Designing a minibinder against a YCII-related domain-containing protein

Target sequence: MATEQYFIIVPDLPSAPRLAVRPKHFAKISQESPTSLPRTLFGGAYLSSQPTPEATSTPEKWPFAGSSLVLELPAGSGEGAVKEWLKNDPYSTGGVWDWENARIFKFKAGVSNVKELSTGGAAAVATASGDGETEA

Starting minibinder: SEEEVKKKIKKLFKKWKNAAEAGASDKDLKKILKKIQKILDKYPGNFDEDKYKLRKLQGIFGA

The predicted pose of the binder on its target:
């Protein structure tokens, strides 16, 4: 199946209740298929500052500023489908994400070296999905 | 047996999901993952799918 990718940056709203909503966001992610579309190829929070080394193991205390992710959909889906998928997320329905200031970019993944995201299928897909090095 | 171990792990993943849906703390969610990790460390065998899912959930706390 032909696919297309989008890179998304969505800030948290001022005084967003991110910590209260976060467990429901986790539950939603835990049920997402690594192979069924739409799927998240990469995702995480972006931060207003890097945590100190002592704080790296306590993500609940990180200075969250928003979310960033790469989403993969069937070709022809368009940005409207991206918005619909994300608007159903607990961070949307729970008042965390600032959609007025979200940015959505058409995207083509080129390199993926993120170890925490190298759970079998994701790393293999990134390597197989048109990396120029397969031209040898 | 490997089958009994897989059933126990499935129950713990379900417990994790239900706790997350109910708003459990990171601490409580991590406790459940530690139980799964201990089982996987103790019982060698073909648990690739369970290990994949555990690794996914261990990394989820930055999301």
């Amino acid at each position: 199946m032909a696919t297309e990718q989008y890179f998304i940056i969505v800030p948290d709203l001022p005084s967003a209740p991110r910590l209260a909503v976060r467990p429901k966001h986790f539950a939603k992610i835990s049920q997402e298929s690594p192979t069924s579309l739409p799927r998240t190829l990469f995702g995480g929070a972006y931060l207003s500052s890097q945590p100190t080394p002592e704080a790296t193991s306590t993500p609940e205390k990180w200075p969250f500023a928003g979310s960033s992710l790469v989403l993969e959909l069937p070709a022809g889906s368009g940005e409207g489908a991206v918005k619909e998928w994300l608007k159903n997320d607990p961070y949307s329905t729970g008042g965390v994400w600032d959609w007025e200031n979200a940015r959505i970019f058409k995207f083509k993944a080129g390199v993926s070296n993120v170890k925490e995201l190298s759970t079998g299928g994701a790393a293999a897909v990134a390597t197989a999905s048109g990396d120029g090095e397969t031209e040898a | 047996s490997e089958e009994e171990v897989k059933k126990k792990i499935k129950k713990l993943f379900k417990k994790w999901k239900n706790a997350a849906e109910a708003g459990a703390s990171d601490k409580d969610l991590k406790k459940i993952l530690k139980k799964i990790q201990k089982i996987l460390d103790k019982y060698p065998g073909n648990f690739d799918e369970d290990k994949y899912k555990l690794r996914k959930l261990q990394g989820i706390f930055g999301a």

All structures and binding outcomes here are computed predictions, not laboratory measurements.

Q: Is K17S/E21Y/K30Y predicted to mature the affinity of the starting binder, our first reference?

A: No, predicted affinity erodes sharply. In the reference, K17 and E21 of helix 1 rest against target Q31 and A27, while K30 of helix 2 grazes target S57 and P59. The variant has no reliable binding pose, so the loss cannot be traced to one mutation.

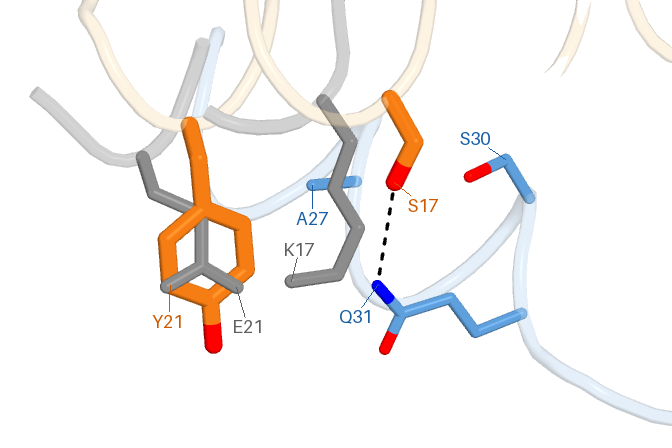
E21Y and K17S near target A27, S30 and Q31, with old side chains gray, new ones orange and target residues blue. These views use one predicted model apiece and draw its polar contacts as dashes; the text counts only contacts that most of the models share.

Q: Is E21Y/K30R/Y52E expected to retain less affinity than the reference?

A: Yes, it is predicted to retain less. Tyrosine at 21 still meets target A27, and arginine at 30 remains peripheral. In helix 3, however, Y52 lay against target P34, whereas glutamate finds no lasting partner, and the binder shifts. Losing a ring against proline may contribute.

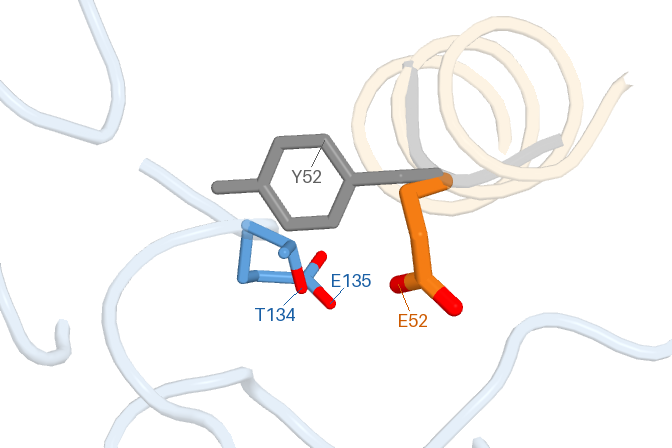
Y52E with target T134 and E135, the old binder overlaid on the new pose.

Q: Does K17D/I60Y compromise modelled binding?

A: Yes, severely, and no dependable pose emerges. K17D reverses a charge beside target Q31. I60Y puts a large aromatic group where helix 3 meets the hydrophobic target residues F26 and I29. Crowding is plausible, though either mutation could be responsible.

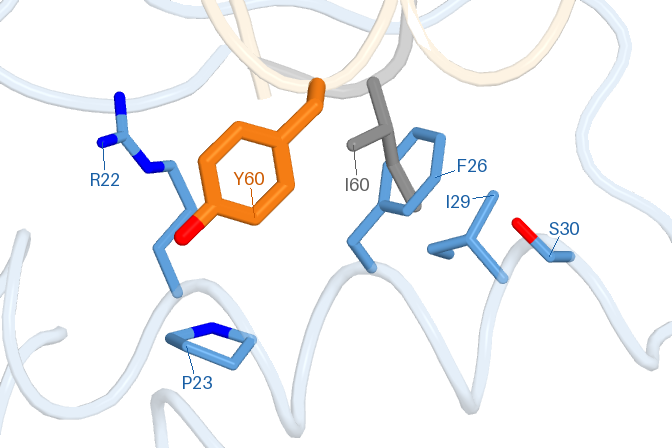
I60Y among target R22, P23, F26, I29 and S30.

Q: Would A20L/K30R/K53M count as affinity-maturing in the prediction?

A: No, computed affinity falls. Binder A20 touched target A27, and leucine also reaches P23 and F26, while positions 30 and 53 stay marginal. But the pose moves, and binder W16, E21 and R55 lose their respective contacts with target F26, A27 and T119. The larger leucine may be pushing helix 1 out of place.

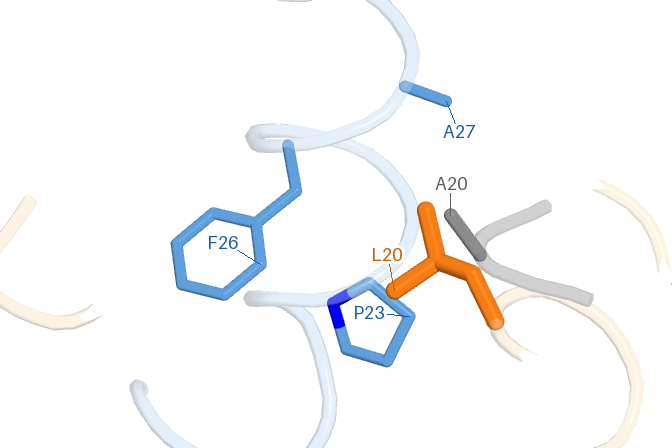
A20L beside target P23, F26 and A27.

Q: Does the K53F/F61D variant hold less predicted affinity than the reference?

A: Yes, far less is predicted, with no credible pose. In helix 3, K53 only brushed target S30, but F61 lay against target F26 and P59 and hydrogen-bonded through its backbone to R22. A charged aspartate would probably suit that nonpolar surface poorly.

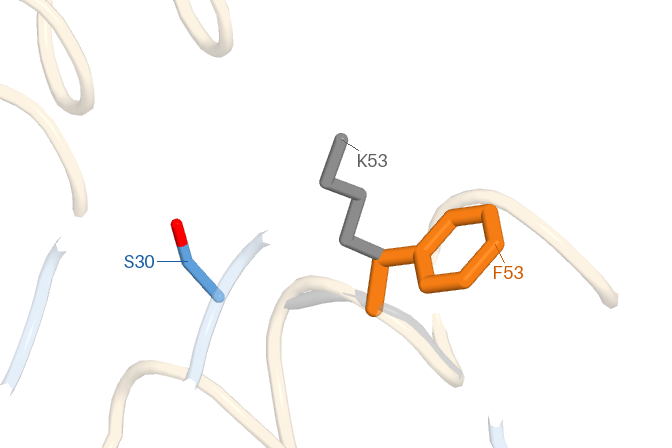
K53F near target S30, with the variant overlaid on the reference pose.

Q: Is W16F/E21Q/I60V predicted to compromise binding?

A: No, it is a predicted improvement and becomes the reference. Phenylalanine at 16 keeps the tryptophan's contact with target S30 but gives up F26. Glutamine at 21 stays on target A27 without the negative charge, and valine at 60 still covers target F26 and I29. Elsewhere, binder Y52 gains target G120 and binder R55 leaves target T119. Smaller side chains may seat the helices better, but the contacts offer no clear explanation.

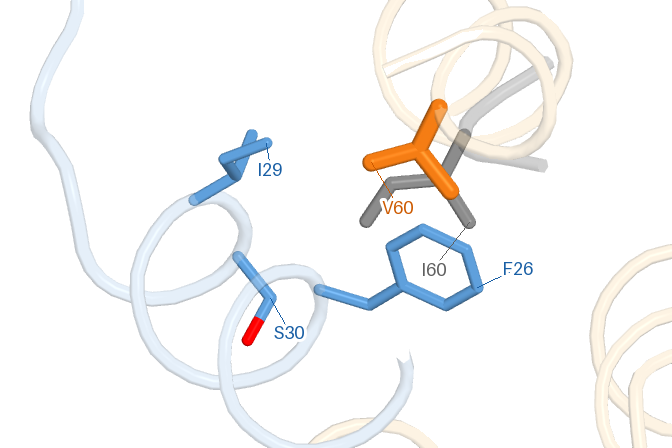
I60V against target F26, I29 and S30.

Q: Would D26N/Y52N be expected to mature affinity?

A: No, predicted affinity drops steeply and the pose becomes uncertain. Binder D26, in helix 2, formed a salt bridge with target R22, though it also sat near the like-charged target E60. Asparagine removes the charge behind both interactions. Y52N also removes the ring that touched target G120, so the two effects cannot be separated.

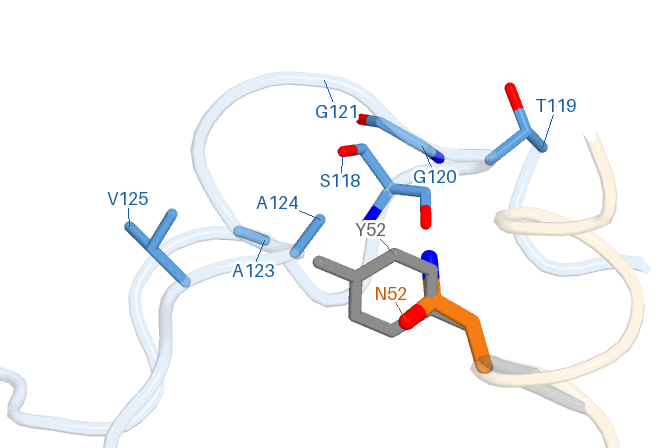
Y52N near the target stretch from S118 to V125, with the variant overlaid on the reference pose.

Q: Is K30L/F61Y/G62A modelled as retaining less affinity than the reference?

A: Yes, it is modelled as retaining much less, with no trustworthy pose. Binder K30 was peripheral, and G62, at the end of helix 3, made a backbone hydrogen bond with target A45. F61Y adds a hydroxyl to the ring beside target F26 and P59, where there may be no room or partner for it.

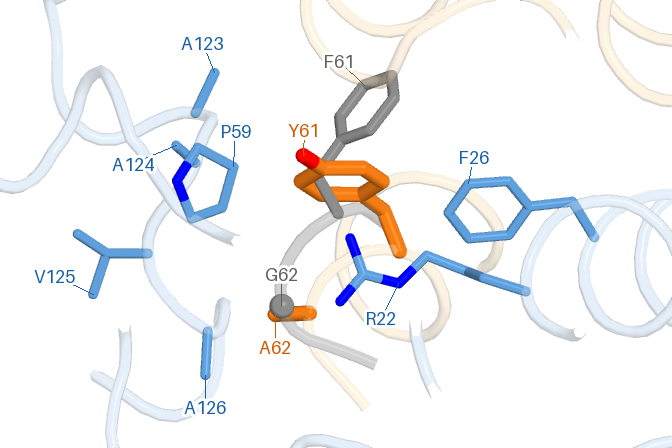
F61Y and G62A near target R22, F26 and P59.

Q: Does G62A/A63S compromise predicted binding?

A: No, predicted binding improves, and both mutations join the reference. Alanine at 62 keeps the backbone bond to target A45, on a strand, and adds contact with target W62. The terminal serine keeps the backbone bond to target Y91. Binder R55 gains a hydrogen bond to the backbone of target E116, while binder Y52 leaves target G120. The new methyl group may fill a small gap and steady the helix end. Its presence here also suggests that G62A alone does not explain the previous design's loss.

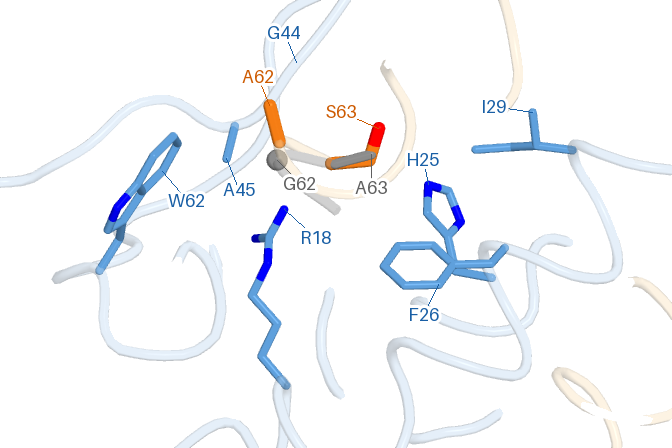
A63S and G62A among target residues including G44, A45 and W62.

Q: Is D26S/A62G an affinity-maturing change by prediction?

A: No, computed affinity erodes heavily, and no convincing pose remains. Serine cannot replace the salt bridge from binder D26 to target R22, and glycine lacks the methyl group that touched target W62. An earlier reference managed with glycine here, which casts more suspicion on D26S.

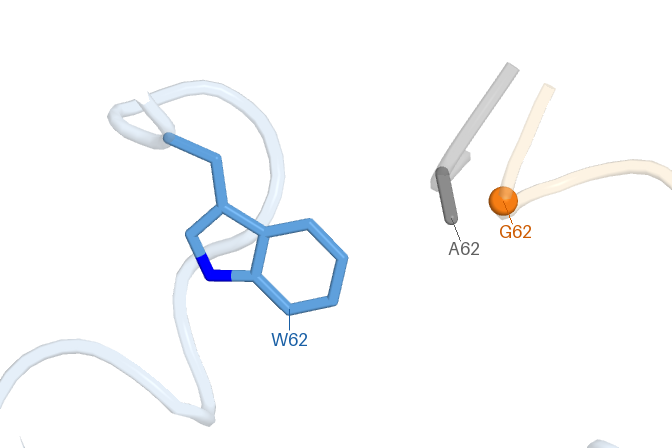
A62G beside target W62.

Q: Is Q21R/F61L expected to keep less affinity than the reference?

A: Yes, far less is expected, and the variant cannot be placed reliably. Binder Q21 skimmed target P23, K24 and A27, so arginine could bring a positive charge near that lysine. Leucine at 61 stays hydrophobic but lacks the flat ring that met target F26 and P59. Shape may matter there as well as hydrophobicity.

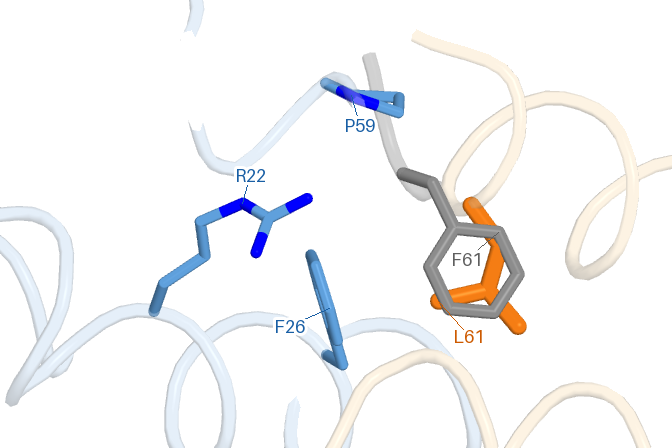
F61L near target R22, F26 and P59, with the variant overlaid on the reference pose.

Q: Does K17A/D26P/F61H compromise binding in the model?

A: Yes, predicted binding suffers greatly, leaving no dependable pose. Three contacts are disturbed at once: alanine shortens the side chain that reached target Q31, proline removes the charge paired with target R22, and histidine puts a more polar ring against target F26 and P59. Proline may also distort helix 2.

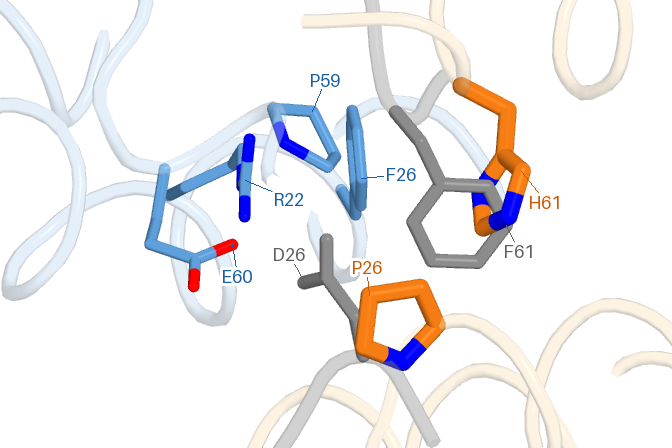
F61H and D26P near target R22, F26, P59 and E60.

Q: Would Y52M/K56M be predicted to mature affinity?

A: Yes, predicted affinity rises, and this becomes the reference. Binder Y52 touched target P34, A124 and V125, whereas methionine settles on P34 and T35. Methionine at 56 keeps the contact with target I29 but gives up the lysine's hydrogen bonds to the backbone of target I29 and E32. Binder A20 gains target F26 and binder E49 hydrogen-bonds to target T35, while binder R55 loses its bond to target E116. Flexible nonpolar side chains may fit this edge well enough to outweigh the lost bonds.

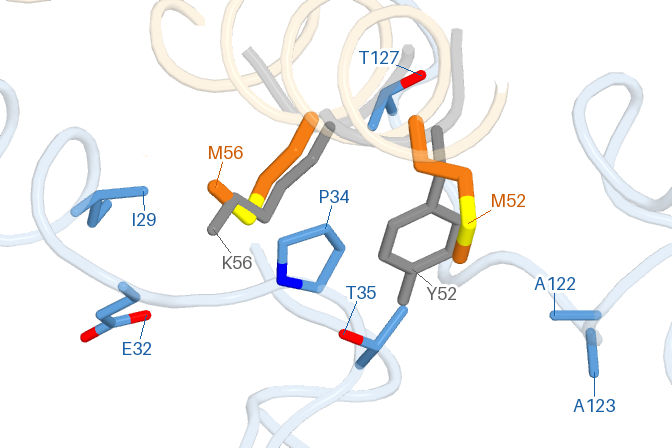
Y52M and K56M near target I29, E32, P34 and T35.

Q: Does the K8E/S63W variant retain less computed affinity than the reference?

A: Yes, it is computed to retain much less. Position 8, in helix 1, has no stable target contact before or after. Serine at 63 touched target G44, and tryptophan adds H25, I29, T40, G43 and L69 while keeping the backbone bond to Y91. Binder F16 also gains target F26, but the pose shifts. The bulky ring may win its contacts by displacing the binder, although the charge reversal could also matter.

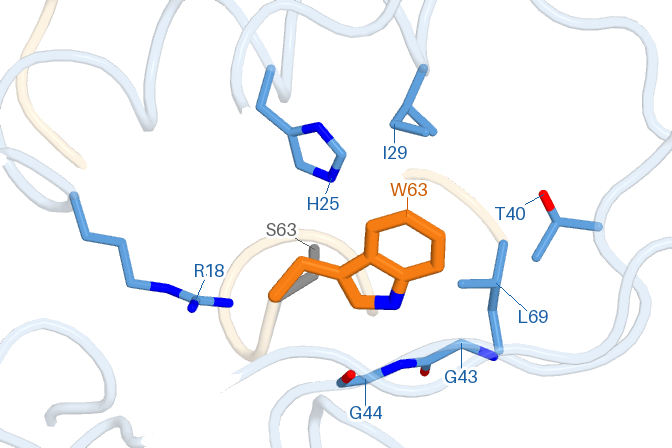
S63W among target H25, I29, T40, G43, G44 and L69.

Q: Is F16M/M52R expected to compromise binding?

A: Yes, the predicted loss is large, and no reliable pose is found. F16M removes the ring resting on target S30, while M52R brings a charge to the contact with target P34 and T35. This fits a preference for hydrophobic residues at 52, without isolating it.

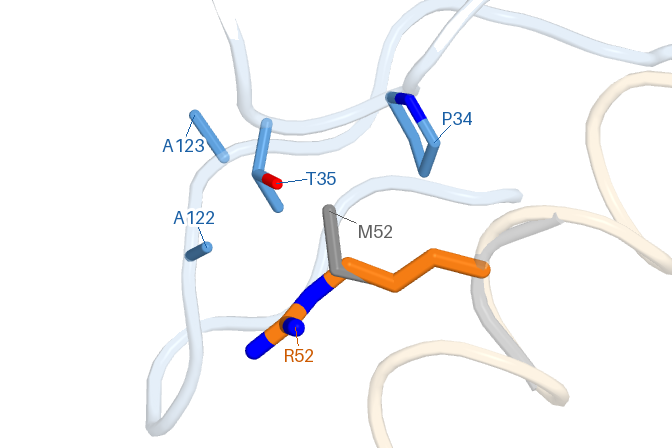
M52R near target P34, T35, A122 and A123, with the variant overlaid on the reference pose.

Q: Would M56K/A62P mature affinity in the prediction?

A: No, modelled affinity declines. Lysine at 56 still touches target I29 and restores the hydrogen bonds to the backbone of target I29 and E32. Proline at 62 keeps the alanine's contacts with target A45 and W62. Yet the pose shifts and binder E49 loses its bond to target T35. The restored bonds may not repay the cost of sheltering a charge, or proline may strain the helix end.

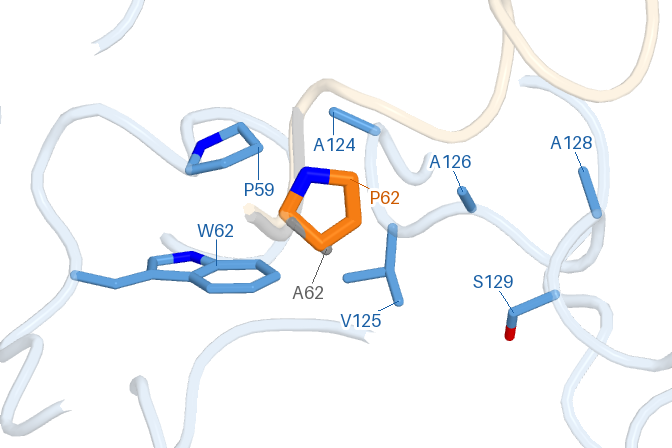
A62P near target residues including P59 and W62.

Q: Is R55V/A62I predicted to retain less affinity than the reference?

A: Yes, less is predicted. Binder R55, in helix 3, had no persistent target contact, whereas valine reaches target L117. Isoleucine at 62 keeps target A45 and W62 and adds P59. These extra contacts do not explain the decline, though both new residues are beta-branched and may destabilize the helix.

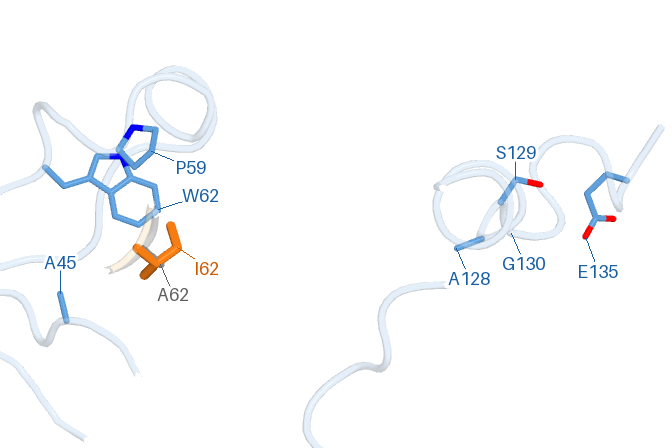
A62I near target residues including A45, P59 and W62.

The best design overall carries W16F/E21Q/Y52M/K56M/I60V/G62A/A63S. It is predicted to bind far better than the starting binder, and its interface is modelled with confidence.

Final sequence: SEEEVKKKIKKLFKKFKNAAQAGASDKDLKKILKKIQKILDKYPGNFDEDKMKLRMLQGVFAS

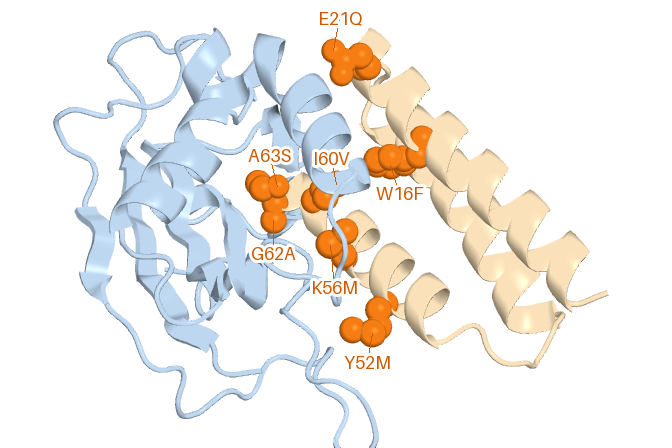
The final complex, with the target pale blue, the binder pale orange and side chains that differ from the start as orange spheres.

The predictions favor a close hydrophobic fit around target F26, A27, I29 and S30, supplied by binder F16, A20, L29, M56, L57, V60 and F61. They favor a small side chain at 20, a modest one at 60, phenylalanine at 61 and methionine at 52 against target P34 and T35. Alanine at 62 and serine at 63 appear to suit the binder's tip, where the backbone bonds to target A45 and Y91.

Around this core, the favored design keeps binder D26 paired with target R22, K17 and Q21 along target A27 and Q31, and hydrogen bonds from binder E49 to target T35 and from binder K53 to the backbone of target S30. Every design that replaces binder K17, D26 or F61 is predicted to be far worse. The predictions also disfavor charged or small polar residues at 52 and added bulk at 20, 60, 62 or 63, even where it makes more contacts. Since every design combines mutations, these preferences are inferences about individual positions.